Substitutions in a minibinder against a Micrococcales DUF6596 domain-containing protein

The target is a DUF6596 domain-containing protein from Micrococcales.

Target sequence, possibly a single domain of the protein: MLVAELLGDEPEAWGLAALLTFAQSRAPARASEPWPPIQEQDTALWDSRLIRQAEAFLHRAHRLGAPLGRFQLEAAIQSVHGDRKRTGRLDTGRLLQLYDGLIAVAPTQGAVAARAAVLAADK

Starting binder sequence: SFNVDFEKVEDLISFLRKFLANGNNTPTDFAEAAKLAFKFYKRLEAGKGSSPEAAKDLQELLDFLESIQ

A model of the two together, with the target as the first chain:
Amino acid sequence: MLVAELLGDEPEAWGLAALLTFAQSRAPARASEPWPPIQEQDTALWDSRLIRQAEAFLHRAHRLGAPLGRFQLEAAIQSVHGDRKRTGRLDTGRLLQLYDGLIAVAPTQGAVAARAAVLAADK
Amino acid sequence: SFNVDFEKVEDLISFLRKFLANGNNTPTDFAEAAKLAFKFYKRLEAGKGSSPEAAKDLQELLDFLESIQ
């Protein structure tokens, strides 16, 4: 069965697929618990093939043109972290924009705390 | 309730990560898991996580995950 037949025109389903794929891409960096925060993880342990696949899923969600929901925003945050593997730098301005959007549509204590951690690390 | 309150989404994602980490999962596997999980998530978001419909949607997700182990 084709991926397009499964996910159809539901941008948030494509976003969730991306989020799961991003999460799996970092499985080697989480070899034991507790694992390090994502900003402290060694990006050499991340699977580039799965990062590219996750980005392809997220791109398909964006092409559908709907406003971003929580799964697309969460996946976009993971994509910004994934870019650190390629560039060596974290785009904290973009992260803060994405966390503001995430909190507006899905306010959780975890999202608020994660945004605060981005601000603290940006010193 | 079971209490998963993972805030439910993170616990759902952690659950899926556990099952998917052990396989040679294809893009189709991630897509099917996402489809079924999103269906269940919509029940949670509507406050209907304890409904018979949510239980059915969750069971469909679990059945799929067992099928790809």
């Amino acid at each position: 069965m084709l991926v397009a037949e499964l996910l159809g025109d539901e941008p948030e389903a494509w976003g969730l697929a991306a989020l799961l794929t991003f999460a799996q891409s970092r499985a080697p960096a989480r070899a034991s618990e507790p694992w390090p925060p994502i900003q402290e993880q060694d990006t050499a342990l991340w699977d580039s093939r799965l990062i590219r696949q996750a980005e392809a899923f997220l791109h398909r969600a964006h092409r559908l043109g709907a406003p971003l929901g929580r799964f697309q925003l969460e996946a976009a945050i993971q994509s910004v972290h994934g870019d650190r593997k390629r560039t060596g730098r974290l785009d904290t301005g973009r992260l803060l924009q994405l966390y503001d959007g995430l909190i507006a549509v899905a306010p959780t204590q975890g999202a608020v705390a994660a945004r605060a951690a981005v601000l603290a690390a940006d010193k | 309730s079971f209490n998963v309150d993972f805030e439910k989404v993170e616990d759902l994602i952690s659950f899926l990560r556990k099952f998917l980490a052990n396989g040679n999962n294809t893009p189709t596997d991630f897509a099917e898991a996402a489809k079924l999980a999103f269906k269940f998530y919509k029940r949670l978001e509507a406050g209907k996580g304890s409904s018979p419909e949510a239980a059915k949607d969750l069971q469909e997700l679990l059945d799929f995950l067992e099928s790809i182990q």

All structures and binding outcomes described here are computed predictions, not experimental measurements.

(1) Ala21His, in the binder's first helix, leaves computed binding about level with the starting design. The alanine only grazes target Gln24, while the larger histidine reaches target Ala27, a contact that appears to add little. The starting design remains the parent, the best design so far and the basis for the next variant.

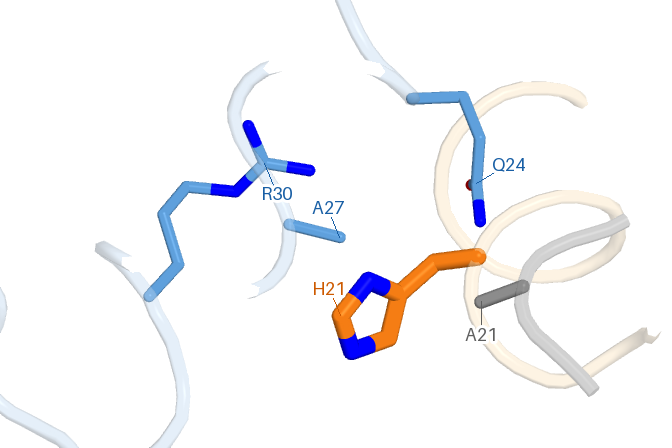
Ala21His beside target Gln24, Ala27 and Arg30, with the old side chain in gray, the new one in orange and target residues in blue. These views use one predicted model apiece and draw its polar contacts as dashes; the description keeps to bonds found in a majority of the models.

(2) Ala31Lys, in the second helix, is predicted to weaken binding greatly. The alanine nestles against target Val3, Leu6 and Leu7, whereas lysine lies against target Trp14 and Phe57. Binder Phe30 also loses target Thr21, and binder Glu32 and Lys35 lose target Leu6. A long, charged side chain probably fits this nonpolar site poorly and displaces its neighbors.

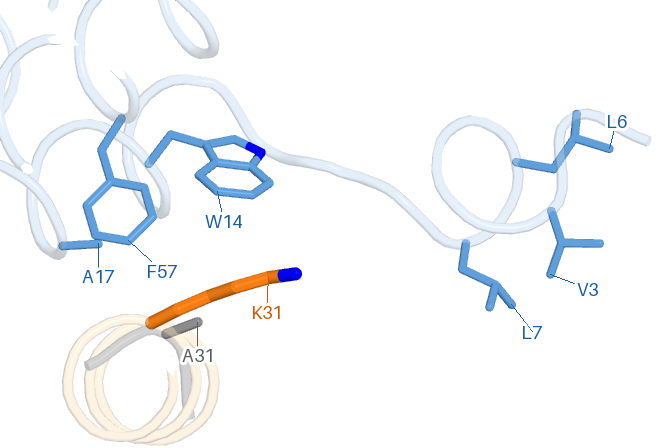
Ala31Lys among target Val3, Leu6, Leu7, Trp14 and Phe57.

(3) With Leu20Ile in the first helix, computed binding goes down. Isoleucine keeps the contact with the target's own Leu20 and adds target Ala23 and Gln24, but binder Ala31, Glu32 and Lys35 all lose target Leu6. Branching nearer the backbone may shift the binder enough to outweigh the local gains.

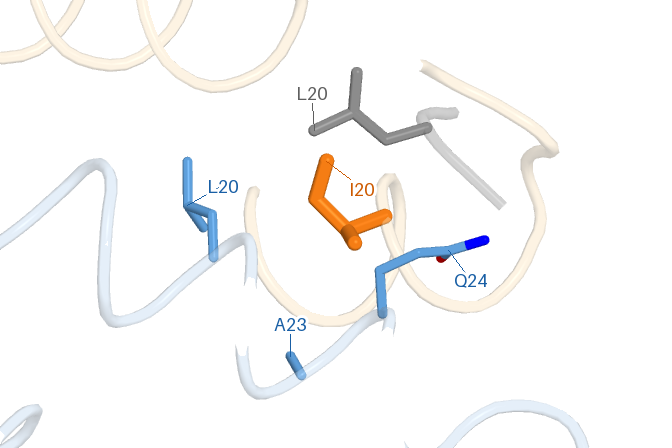
Binder Leu20Ile with target Leu20, Ala23 and Gln24.

(4) Pro27Gly/Ala31Gly/Glu32Lys is predicted to bind far more weakly. In the parent, these second-helix residues meet target Gln53, Val3, Leu6 and Leu7; the variant cannot be placed reliably on the target. The glycines remove packing surface and may loosen the helix, though their effects cannot be separated from the charge reversal.

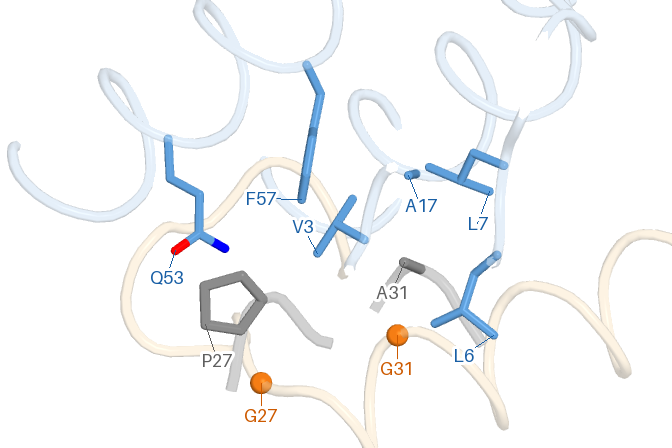
Pro27Gly and Ala31Gly overlaid on the parent's pose, near target Val3, Leu6, Leu7 and Gln53.

(5) Arg17Phe/Ala21Tyr/Tyr41Gly sends computed binding sharply down. The parent's Arg17 rests on target Ala23, its Ala21 lies near target Gln24, and its second-helix Tyr41 meets target Arg70 and Phe71. The variant adds two rings to one helix and strips a ring from the other, but its position is too uncertain to show which substitution matters.

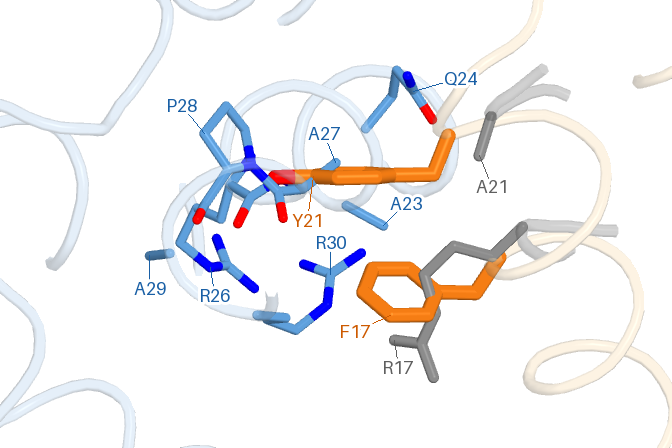
Arg17Phe and Ala21Tyr overlaid on the parent's pose, near target Ala23, Gln24, Arg26 and Ala27.

(6) Tyr41Trp is predicted to weaken binding. Both side chains lie against target Arg70 and Phe71, so the contacts do not explain the loss. The bulkier indole may simply fit less comfortably.

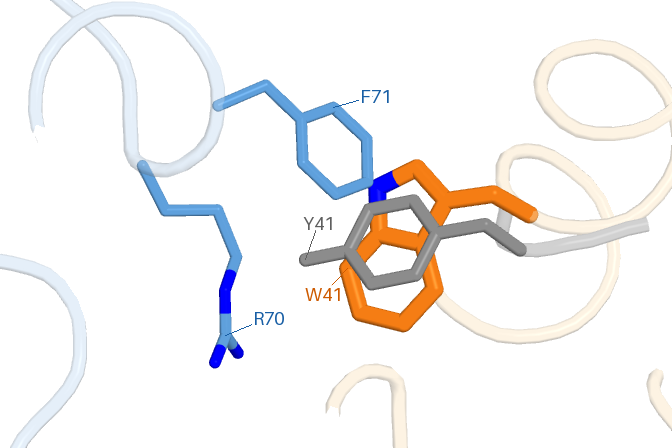
Tyr41Trp with target Arg70 and Phe71.

(7) For Ala31Arg/Ala34Asp/Phe38Tyr, all in the second helix, computed binding drops steeply. In the parent, Ala31 fits against target Val3, Leu6 and Leu7, binder Ala34 against target Leu16 and Ala17, and binder Phe38 against target Glu12, Ala13 and Phe71. No dependable arrangement emerges for the variant. Burying charges where two alanines sat is a plausible cause, although no substitution is isolated.

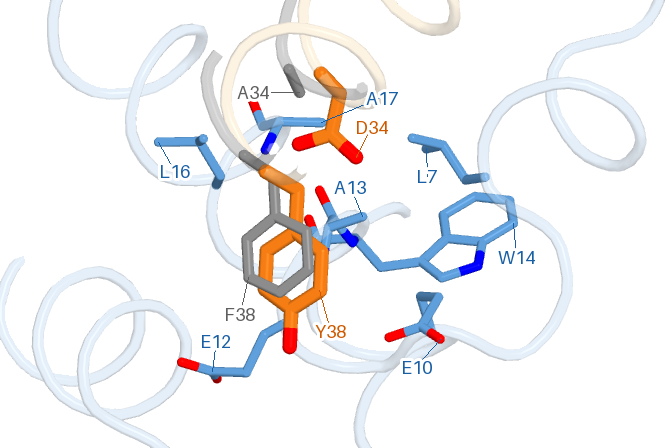
Ala34Asp and Phe38Tyr overlaid on the parent's pose, near target Glu12, Ala13, Leu16 and Ala17.

(8) Glu32Val, in the second helix, is predicted to strengthen binding. Valine touches target Leu6 just as glutamate does, although binder Ala31 loses its own contact with that leucine. A nonpolar side chain is probably a better partner for leucine than a carboxylate that prefers water. This variant becomes the parent.

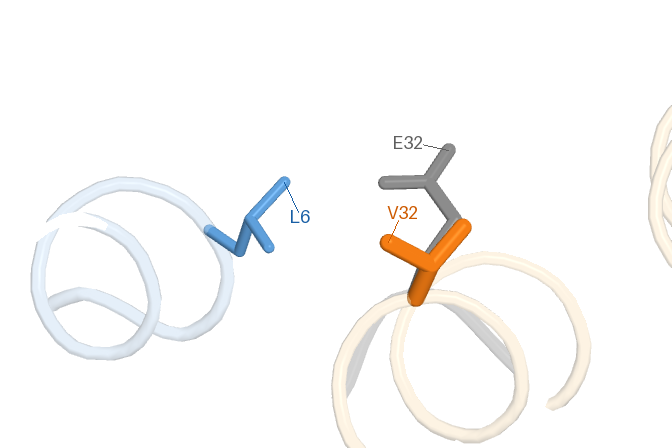
Glu32Val beside target Leu6.

(9) Leu16Tyr/Phe30Tyr/Tyr41Arg makes little difference to computed binding. Binder Tyr16 keeps target Leu20, binder Tyr30 adds target Phe57, and binder Arg41 keeps target Phe71 while exchanging contact with target Arg70 for a salt bridge to target Glu12. Elsewhere, binder Leu62 replaces Val9 against target Arg70 and Phe71, and binder Glu10 loses its salt bridge to that arginine. Gains and losses may cancel, and the parent is kept.

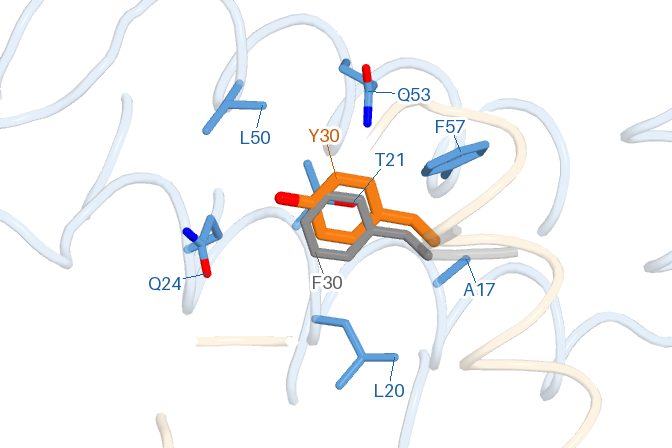
Phe30Tyr among target Leu20, Thr21, Gln24 and Phe57.

(10) Arg17Val/Phe30Glu/Ala31Glu is predicted to bind much more weakly. The parent's Arg17 touches target Ala23, its Phe30 covers target Leu20, Thr21 and Gln24, and its Ala31 meets target Val3 and Leu7. The variant has no trustworthy placement. Two carboxylates probably suit this largely nonpolar surface poorly, though the valine may also contribute.

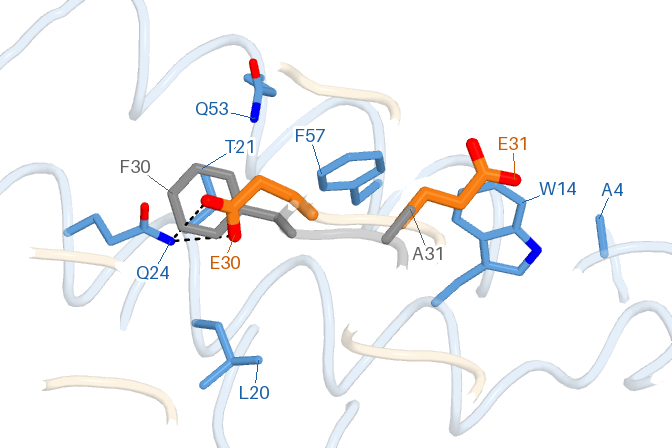
Phe30Glu and Ala31Glu overlaid on the parent's pose, near target Trp14, Leu20, Thr21, Gln24 and Phe57.

(11) With Glu10Trp in the binder's first helix, computed binding falls a long way. The glutamate forms a salt bridge with target Arg70 and rests against target Thr108, while tryptophan only brushes target Glu74 and Thr108. The large ring seems to find no packing that replaces those interactions.

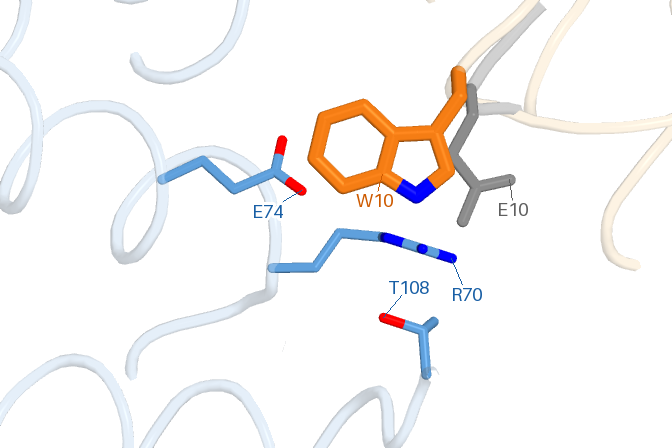
Binder Glu10Trp with target Arg70, Glu74 and Thr108.

(12) Glu10Lys is also predicted to weaken binding greatly. Lysine makes no lasting contact with the target. It removes the charge pairing with target Arg70 and may be repelled by that residue.

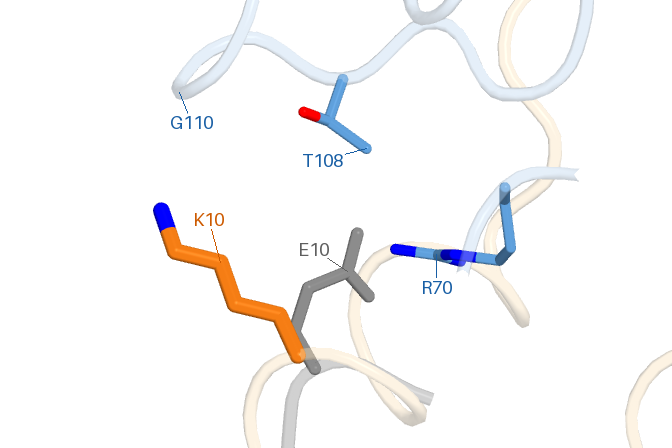
Binder Glu10Lys with target Arg70, Thr108 and Gly110.

(13) Glu10Leu lowers computed binding sharply. Leucine only skims target Arg70, and new contacts from binder Phe6 to target Arg70, Ala106 and Thr108 do not make up the loss. Since aromatic, basic and aliphatic replacements all fare badly, this parent probably depends on the glutamate's negative charge.

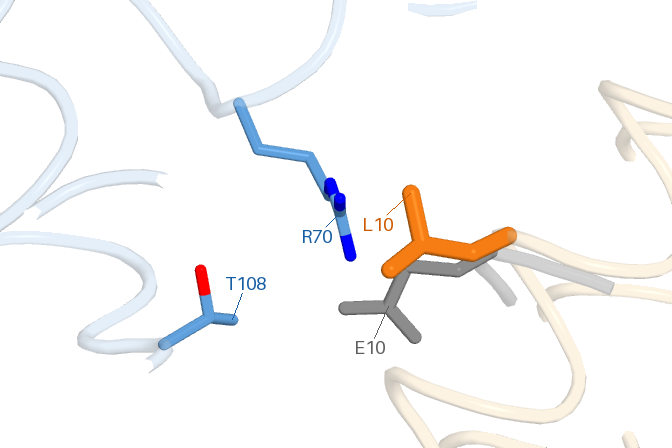
Binder Glu10Leu with target Arg70 and Thr108.

(14) Arg17Phe alone leaves predicted binding essentially unchanged. Arginine meets target Ala23, and phenylalanine extends that contact to target Leu19 and Leu20. The added nonpolar packing brings no evident benefit and is not carried forward. This suggests that the loss in variant 5 involves its other substitutions.

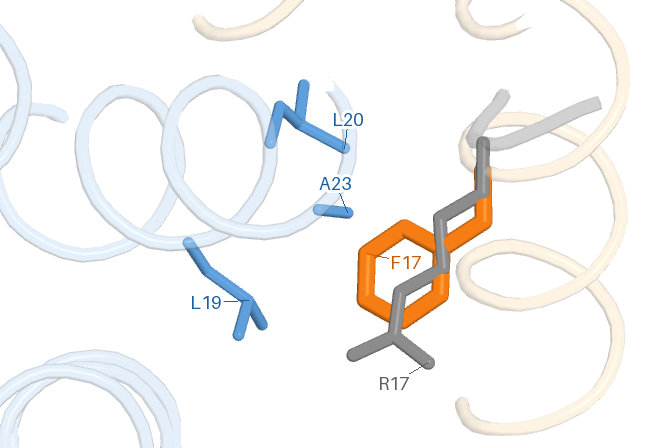
Arg17Phe beside target Leu19, Leu20 and Ala23.

(15) With Lys18Asp/Asn24Asp/Ala33Val, computed binding goes up. None of the original residues touches the target steadily, nor does the new Asp18 in the first helix. Binder Asp24, in a loop, just reaches target Arg49, and Val33, in the binder's second helix, grazes target Leu20. Binder Arg17 gains target Arg30, and binder Ala31 regains target Leu6. Charge attraction or extra nonpolar surface could help, but no single substitution can be credited. All three join Glu32Val in the new parent.

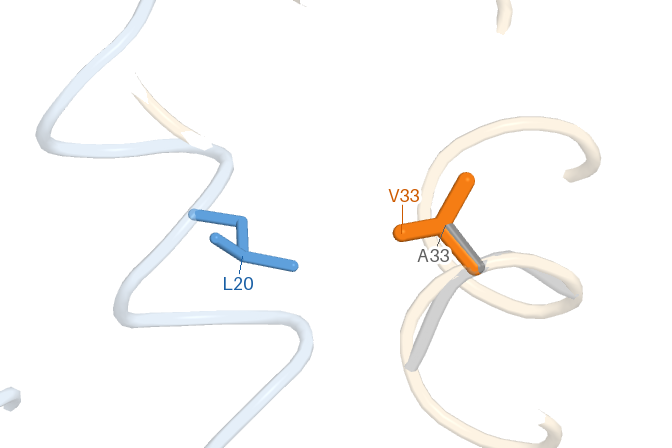
Ala33Val beside target Leu20.

(16) Phe30His/Ala37Phe/Tyr41Glu, all in the second helix, is predicted to bind far more weakly. Histidine retains the phenylalanine's contacts and adds a hydrogen bond to target Thr21. Binder Phe37 presses on target Leu16 and Phe71, where alanine only grazes the leucine, and binder Glu41 keeps just a faint contact with target Phe71. Binder Val9 and Leu16 lose target Phe71 and Leu20, respectively. A more polar ring at position 30 or crowding at 37 may be responsible, but the three effects are entangled.

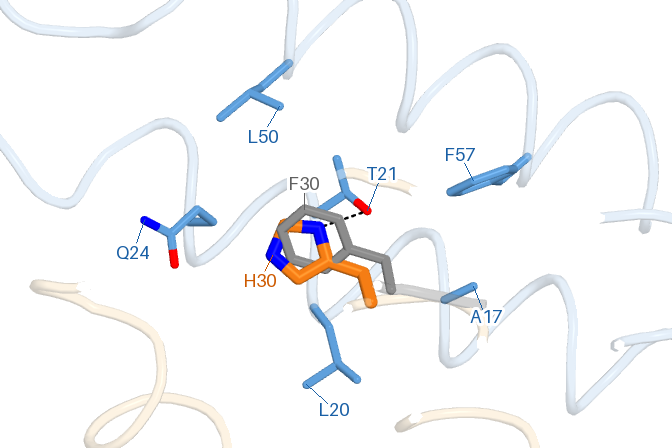
Phe30His among target Leu20, Thr21, Gln24 and Phe57.

(17) The Gly47Lys variant is predicted to bind more tightly. Neither residue at this second-helix position has a steady target contact. Elsewhere, binder Asn22 and Asn25 gain hydrogen bonds to target Gln24, and binder Phe30 reaches target Phe57. Binder Val9 leaves target Arg70 and Phe71, and binder Glu10 loses its salt bridge. Replacing glycine may stabilize the helix and adjust how the binder sits, an indirect effect that the contacts cannot confirm. This variant becomes the parent.

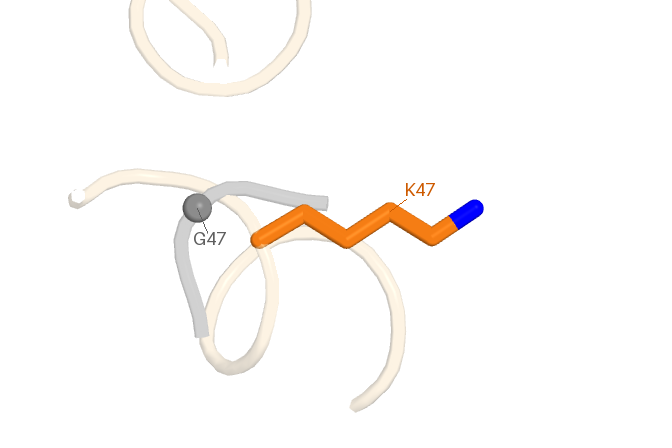
Gly47Lys, with no target residue close enough to be drawn.

(18) Tyr41Glu holds computed binding about steady. Glutamate keeps target Phe71 but gives up target Arg70. Binder Phe38 loses target Phe71, while binder Glu66 gains a hydrogen bond to target Thr108. An aromatic ring at position 41 thus appears dispensable in this parent, though the substitution is not kept.

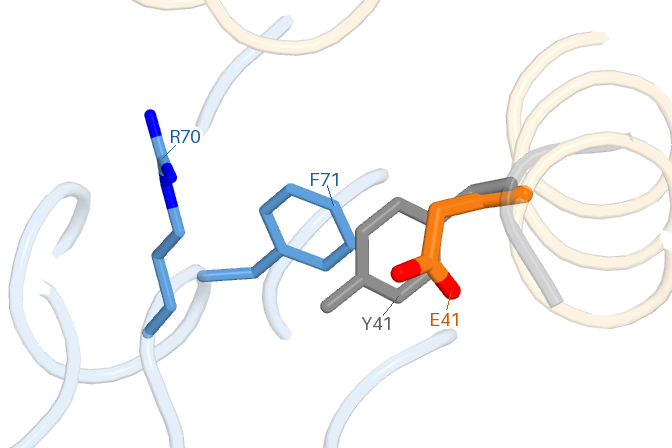
Tyr41Glu with target Arg70 and Phe71.

The best design overall is variant 17, which carries Lys18Asp/Asn24Asp/Glu32Val/Ala33Val/Gly47Lys. It is predicted to bind far more tightly than the starting design, and its interface is modelled with confidence.

Final binder sequence: SFNVDFEKVEDLISFLRDFLANGDNTPTDFAVVAKLAFKFYKRLEAKKGSSPEAAKDLQELLDFLESIQ

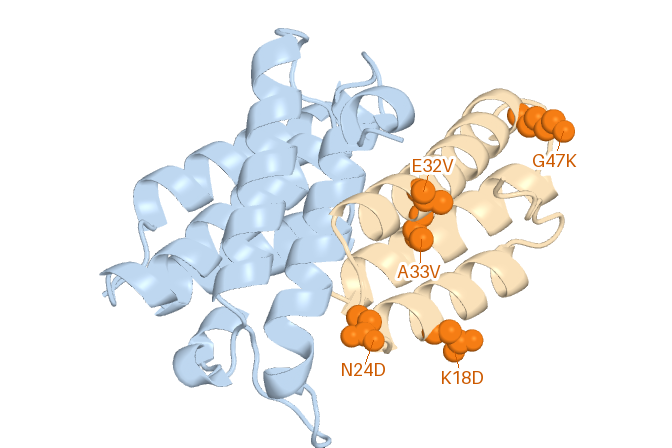
The whole final complex, with the target in pale blue, the binder in pale orange and side chains that differ from the start as orange spheres.

The predictions favor a binder whose second helix presents a largely nonpolar face to the target's helices. That means small side chains at binder positions 31 and 34, against target Val3, Leu6, Leu7, Leu16 and Ala17, and a nonpolar one such as valine at 32, against target Leu6. Aromatic rings flank them: binder Phe30 lies among target Leu20, Thr21, Gln24, Leu50 and Phe57, and binder Phe38 reaches target Ala13 and Phe71. The evidence for positions 30, 34 and 38 is less direct, since they change only in combination. Around this core, the binder's Leu20 backbone, Asn22 and Asn25 hydrogen-bond to target Gln24, and its third-helix Leu62 and Leu65 cover target Phe71.

The predictions also favor keeping binder Lys47 and the trio of Asp18, Asp24 and Val33. Glutamate is the safest choice at binder position 10, although its salt bridge to target Arg70 disappears in variants 9 and 17 without a net penalty. Binder positions 17, 21 and 41 tolerate some substitutions without improving. What the predictions argue against is charge at positions 30, 31 and 34, glycine along the contacting helix, isoleucine at 20, tryptophan at 41, and adding bulk merely to touch more of the target.